The target is an amino acid ABC transporter ATP-binding protein from Bacillota.

Target sequence: MNDNSSLIVVDDVKKYYNDGEIKALDGVSTDIRKGEVVVIIGPSGSGKSTLLRTLNLLEHPTDGKIIFDGVNLMDKNVNINLHRQKMGMVFQHFNLFPHMTVLKNMTIAPMKLLKKSKEEAEKKAMELLNVVNLADRAEAYPAQLSGGQKQRVAIARSLCMDPEVMLFDEPTSALDPEMVGEVLAVMKDLANQGMTMAVVTHEMAFAREVASRVIFMADGKIVEEGTPSEIFDNPKNERLKQFLSKVI

Starting nanobody, numbered sequentially along the chain: QWQLVESGGGLVQAGGSLRLSCTASGFTDNNYIIGWYRQTAGNEREWVAFIYVLGNTTYADSVEGRFTISRDNAKNTVYLQMNSLKPEDTAVYYCAATAFDFRRRRDQLYWGQGTPVTVSS

Backbone model:
Amino acid sequence: MNDNSSLIVVDDVKKYYNDGEIKALDGVSTDIRKGEVVVIIGPSGSGKSTLLRTLNLLEHPTDGKIIFDGVNLMDKNVNINLHRQKMGMVFQHFNLFPHMTVLKNMTIAPMKLLKKSKEEAEKKAMELLNVVNLADRAEAYPAQLSGGQKQRVAIARSLCMDPEVMLFDEPTSALDPEMVGEVLAVMKDLANQGMTMAVVTHEMAFAREVASRVIFMADGKIVEEGTPSEIFDNPKNERLKQFLSKVI
Amino acid sequence: QWQLVESGGGLVQAGGSLRLSCTASGFTDNNYIIGWYRQTAGNEREWVAFIYVLGNTTYADSVEGRFTISRDNAKNTVYLQMNSLKPEDTAVYYCAATAFDFRRRRDQLYWGQGTPVTVSS
């Protein structure tokens, strides 16, 4: 049965390396619905980041389908770059152009890809810098920013493209502990505004607070999936119980 | 160790074309920004073109419309197709990548050895 509200459908996706010796994903099926906040958890090597990266084909599946807004991204006739423009992605690495100011980092893509005037792109960028509490850093270079500030700029940069979904790949794992809260607060605000989000994170309190649904992965497979209450308070699978006992 | 190896430079007449390649090794994933700088004698290196991990591209105004950057993540290789070359494009072209050094908690800029390009009139 097709889910008419799904923004992203993952259909029996596999991702193998070394001629199948490494099965990073081994038959994964799920979806992400519009307005949903899906958090993916699991131990190191479970495939959670690989799954996230297949959603925009940064990692190209070995088999299966990724369907975005009704379009099969695996189709050779699809212009993937056009569809990727609708998907924001925030990495563990900040990926800011070091030779450009914060403002320039945020405006280059809207100007080149969406054909926005400089005035339009800068207006949006300043509005979004204000949302992430960095309006006073517009003329700074990335080297002048803390890790938490860099990541908030990276989030704001992605939002300048008006994405239909935001993908977060361990966005706080490179940050000193005191900076984690400021990035999570921005992500929580986005979730409360109805942004469709998929998040790979070890921040279980964040998942409990904002997720519509939690996916637990192990060994390249979805092991258990449900609401935060079902996953954290009523886990059924022994691997999930063991995982949660270590993270409390 | 991280390595960037350029190839494809040489001598070409104005109006001609060259394709530069940069192969990256030692990076654990493709999650980095990579591109090209160039340096003329007596000047600092200036950026030319960069490609974001998701395929978004940026170009310096002086090369936009003439140069095209592309990326083959399966081969860890970035290409710079240079068309309609001008004598002003004469420079040593360097591949460059930013990657996060997890132990130092900061971005590191990695450079290739450079490949000279000469455009004669």

All structures and binding outcomes here are computed predictions, not measurements.

The first design makes the mutation N31D in CDR1, and predicted affinity falls. The binder's Asn31 rests against target Phe91 and hydrogen bonds to Asn95, with a backbone hydrogen bond to His93. The aspartate version cannot be placed reliably on the target, so its contacts offer no explanation. The starting nanobody remains the template, the best design so far.

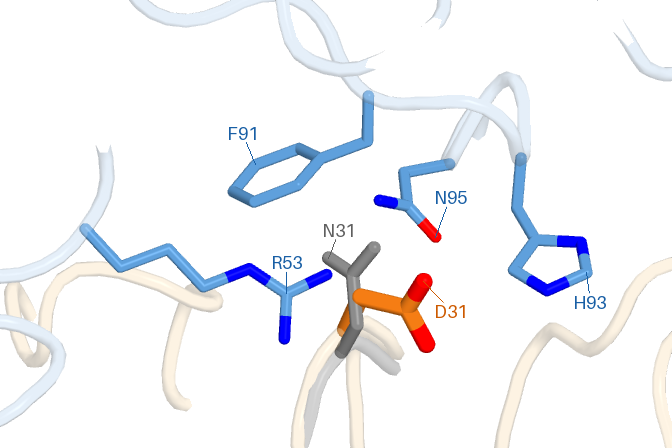
N31D near target Arg53, Phe91, His93 and Asn95, with the old side chain gray, the new one orange and target residues blue. Dashes in these pictures mark polar contacts in a single prediction; the description keeps to bonds found in a majority of the models.

I33L, also in CDR1, leaves predicted affinity about the same. Ile33 lies against target Asn95, Leu96 and Phe97. Leucine, which branches farther from the backbone, loses Leu96, and binder Tyr52 parts from target Arg157. Neither loss seems to matter much, and the template stays.

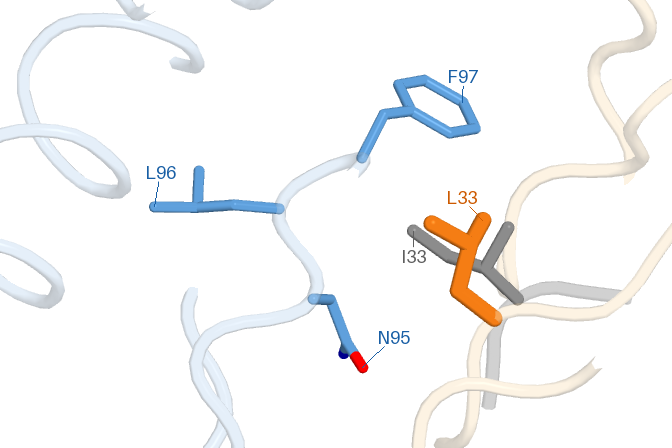
I33L beside target Asn95, Leu96 and Phe97.

With N56I in CDR2, the nanobody is predicted to bind more tightly. Asn56 only grazes target Ala109 and Leu113, whereas isoleucine settles against Phe97 and Ala109. These neighbors are all nonpolar, so a hydrocarbon side chain probably suits them better than an amide. The gain comes even though binder Tyr52 loses contact with target Arg157, and this design becomes the template.

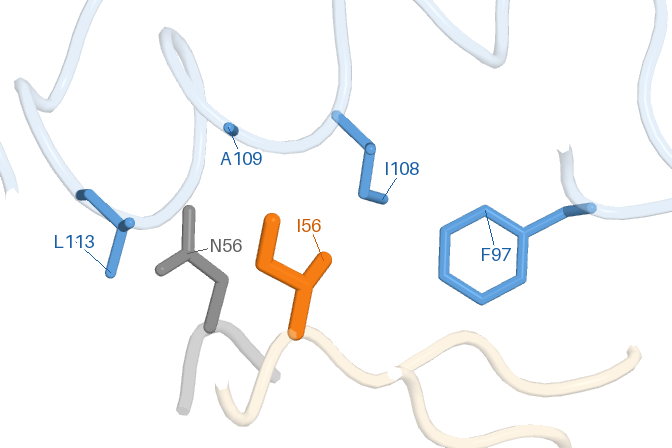
N56I among target Phe97, Ile108, Ala109 and Leu113.

On that template, I33V makes no real difference to predicted affinity. The smaller valine keeps target Asn95 and Phe97 but drops Leu96, while binder Tyr52 regains its hydrogen bond to target Arg157. As with leucine, the Leu96 contact looks dispensable. Ile33 stays.

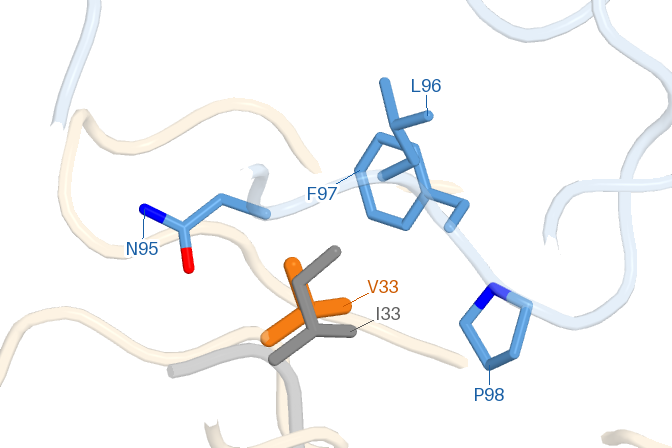
I33V beside target Asn95, Leu96, Phe97 and Pro98.

N31D comes up again, now alongside Ile56, and predicted affinity holds steady. Aspartate keeps the contact with target Phe91, exchanges asparagine's hydrogen bond to Asn95 for a backbone one, and forms a salt bridge with Arg53. Binder Tyr52 also bonds to target Arg157. The mutation is not kept, but its two outcomes suggest that its cost depends on the rest of the binder.

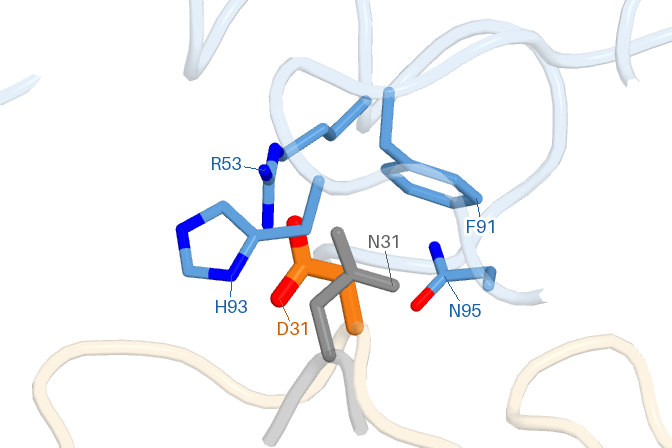
N31D in the Ile56 template, near target Arg53, Phe91, His93 and Asn95.

The next design carries T98Y in CDR3, and predicted affinity rises. Threonine hardly reaches target Pro98, but tyrosine packs against it. Aromatic rings pair well with proline rings, which likely explains the gain. Elsewhere, binder Asp29 picks up target His93, and binder Asn31 loses its hydrogen bond to target Asn95. Tyr98 joins the template.

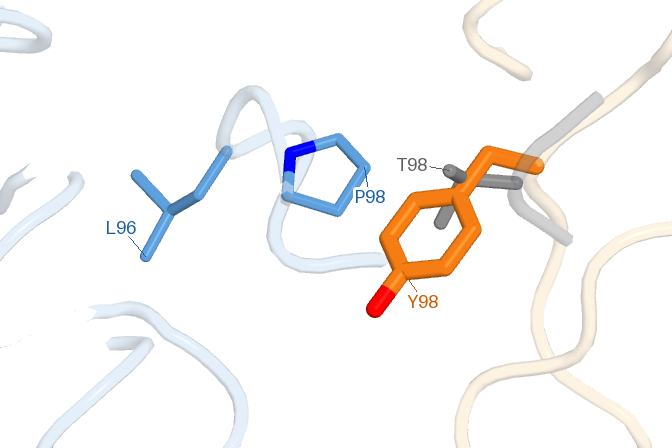
T98Y next to target Leu96 and Pro98.

Y52N, in CDR2, raises predicted affinity sharply. Both the old and new side chains touch target Phe97, so the direct contact says little about why. However, binder Asn31 recovers its hydrogen bond to target Asn95, and removing a bulky ring may let the neighboring loops seat better. The template now carries Asn52, Ile56 and Tyr98.

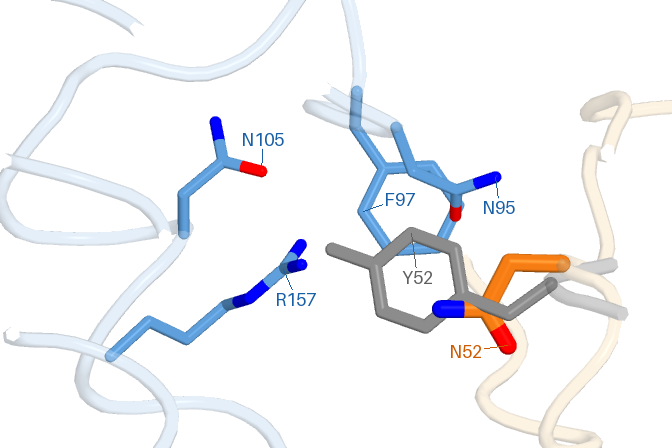
Y52N with target Asn95, Phe97, Asn105 and Arg157.

A design with F100G in CDR3 is predicted to bind more weakly. Phe100 sits against target His93, Phe94 and Ala174, while glycine, with no side chain, just brushes His93. Binder Asp107 also trades its salt bridge with target Lys150 for contact with Phe94. Lost packing and a floppier loop are both plausible causes, and Phe100 is retained.

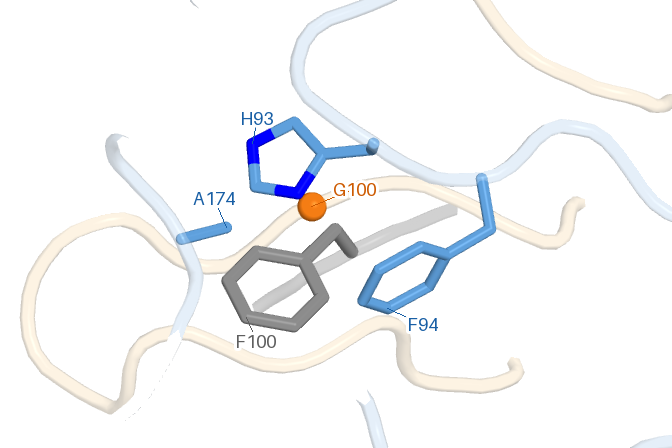
F100G near target His93, Phe94 and Ala174.

With N52F, predicted affinity falls steeply. Phenylalanine meets target Phe91 and Asn95 instead of Phe97, and the hydrogen bond from binder Asn31 to target Asn95 disappears again. A new contact between binder Phe102 and target Ala174 does not make up for it. Both aromatic residues at position 52 fare far worse than asparagine, which points to ring bulk as the problem. Asn52 stays.

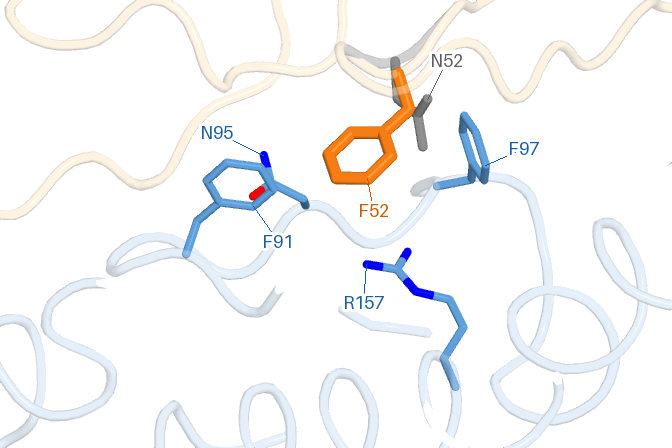
N52F with target Phe91, Asn95, Phe97 and Arg157.

Next door, I51F lowers predicted affinity. Neither side chain has more than a glancing contact with target Phe97, yet binder Asn31, Phe50 and Phe102 lose their respective links to target Asn95, Pro98 and Gln92. The larger ring probably disturbs the nanobody's own packing and shifts its binding surface. The template keeps Ile51.

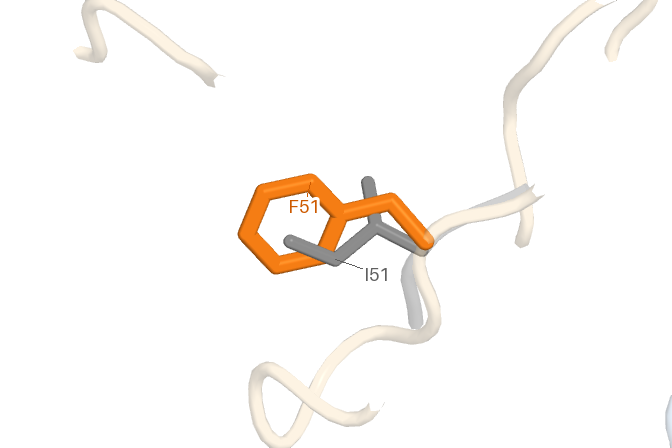
I51F, with no target residue close enough to be drawn.

The Y98R design is predicted to bind much more weakly and is set aside. Arginine still reaches target Pro98, although binder Phe50 no longer does. That hardly accounts for so large a drop, but a flexible, charged side chain may be a poor substitute for a ring on this nonpolar spot.

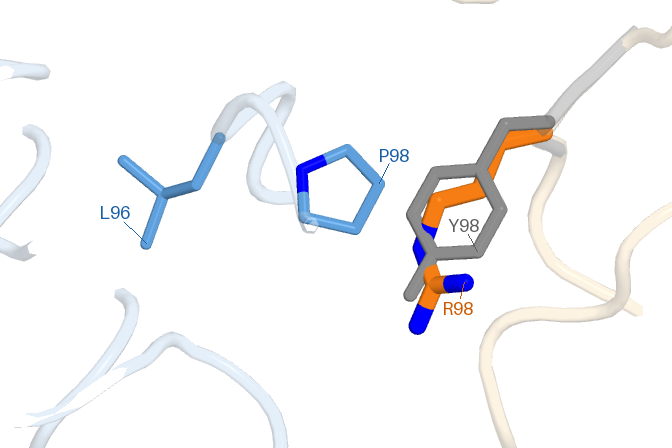
Y98R next to target Leu96 and Pro98.

After F50L in CDR2, predicted affinity is essentially unchanged. Phe50 spans target Phe97, Pro98 and His99, and leucine holds on to all but Pro98. A smaller hydrophobic residue appears sufficient here, though it offers no reason to change the template.

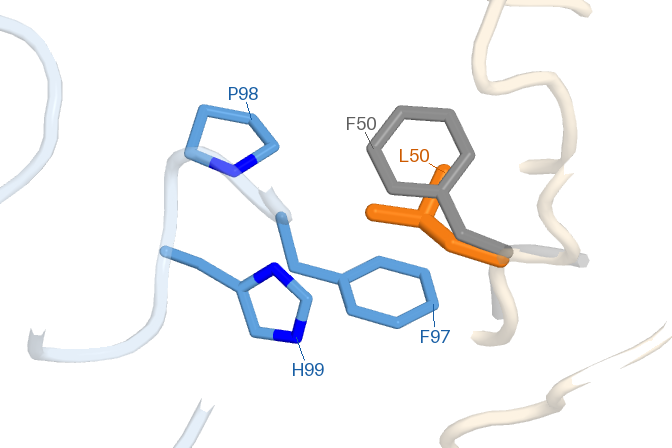
F50L beside target Phe97, Pro98 and His99.

Y98T restores the starting threonine, and predicted affinity falls. The short side chain once more barely reaches target Pro98, and binder Phe50 loses that proline too. This supports the idea that covering Pro98 with a ring is valuable, and Tyr98 stays.

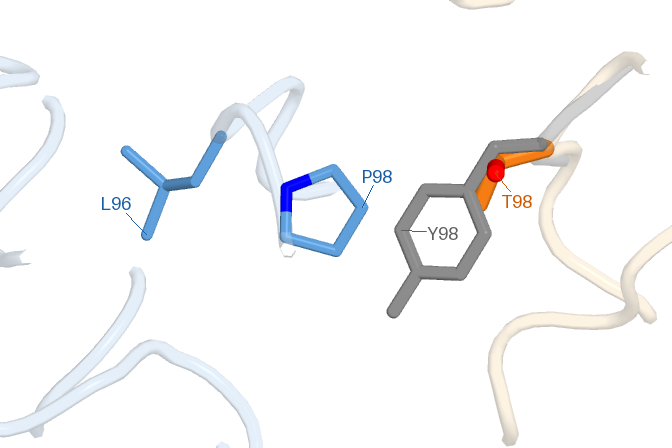
Y98T next to target Leu96 and Pro98.

T58L, in CDR2, gives a design predicted to bind more weakly. Thr58 nestles against target Phe97, Met100 and Ile108 while hydrogen bonding to His99. Leucine keeps Met100 and Ile108 but loses Phe97 and the hydrogen bond, which apparently outweighs a new contact between binder Trp47 and target Met100. Thr58 is kept.

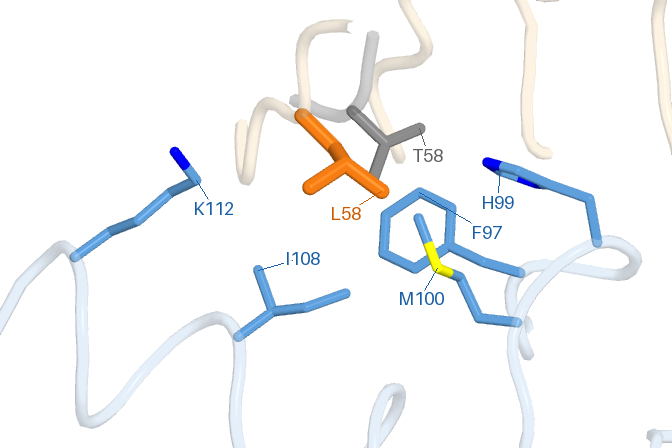
T58L among target Phe97, His99, Met100, Ile108 and Lys112.

In CDR3, D107S leaves predicted affinity about level. Aspartate's salt bridge with target Lys150 goes, serine only skims His93, and binder Phe102 slips off target Gln92. The salt bridge seems to add little, perhaps because pairing the charges barely repays stripping water from them. The template is unchanged.

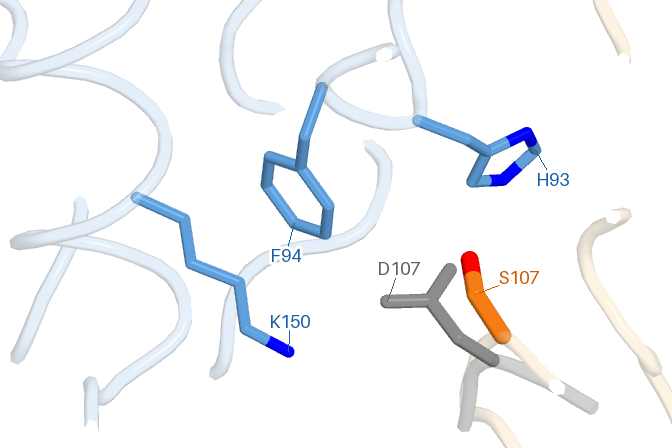
D107S near target His93, Phe94 and Lys150.

With T58F, predicted affinity drops a long way. The ring contacts target Ile108 and Ala109 but gives up threonine's hold on Phe97, His99 and Met100. Binder Asn52 and Ile56 also come off target Phe97, and binder Phe50 off target Pro98. Binder Trp47 gains target Met100 and binder Glu64 forms a salt bridge with target Lys112, but the bulky ring seems to push CDR2 out of place. Thr58 stays.

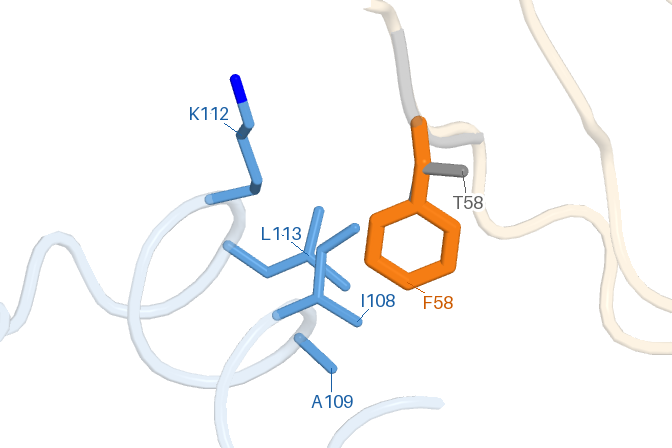
T58F near target Ile108, Ala109, Lys112 and Leu113, with the old binder laid onto the new pose.

F100Y is predicted to bind about as tightly as the template. Tyrosine keeps target His93 but loses Phe94 and Ala174. Set beside the glycine result, this suggests that a ring against His93 matters more than the other contacts. The template keeps Phe100.

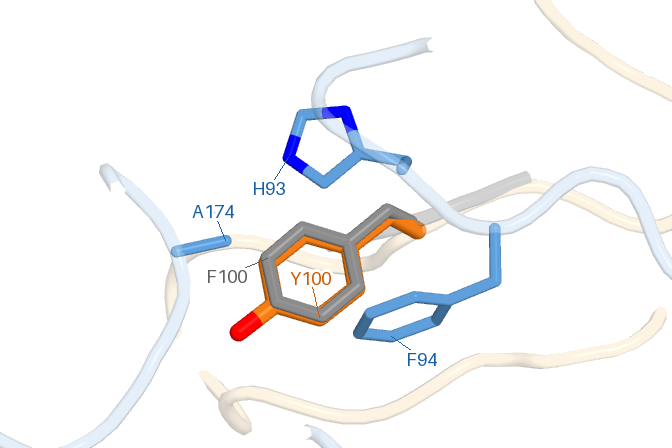
F100Y near target His93, Phe94 and Ala174.

The best design of the series combines Y52N, N56I and T98Y. It is predicted to bind far more tightly than the starting nanobody, and its interface is modelled with confidence.

Final sequence: QWQLVESGGGLVQAGGSLRLSCTASGFTDNNYIIGWYRQTAGNEREWVAFINVLGITTYADSVEGRFTISRDNAKNTVYLQMNSLKPEDTAVYYCAAYAFDFRRRRDQLYWGQGTPVTVSS

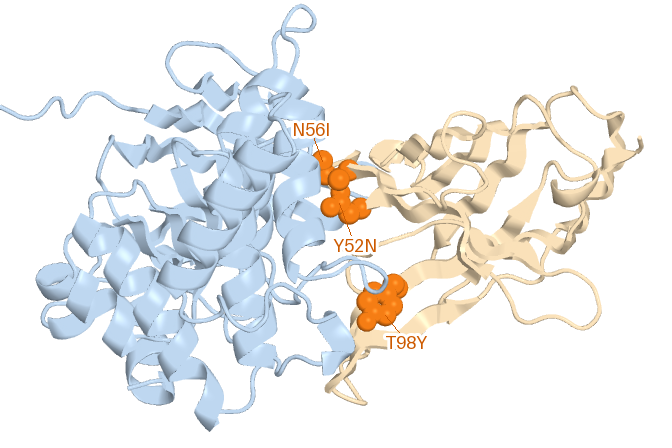
The final complex, with the target pale blue, the binder pale orange and the side chains that differ from the start as orange spheres.

The predictions favor a binder that closely covers the target loop from Phe91 to Met100, especially Phe97 and Pro98. On the binder, that means hydrophobic isoleucine at 56, between target Phe97 and the nearby helix, and aromatic tyrosine at 98, against target Pro98. Positions 52 and 58 do best with compact, polar side chains: asparagine at 52 and threonine at 58, where it both packs and hydrogen bonds to target His99. Binder position 100 favors an aromatic ring against target His93.

Other binder positions are more forgiving. Predicted affinity changes little with leucine or valine at 33, leucine at 50 or serine at 107, while aspartate at 31 is neutral at best. The changes to avoid are aromatic bulk at 51, 52 or 58, leucine at 58, arginine or threonine at 98, and glycine at 100.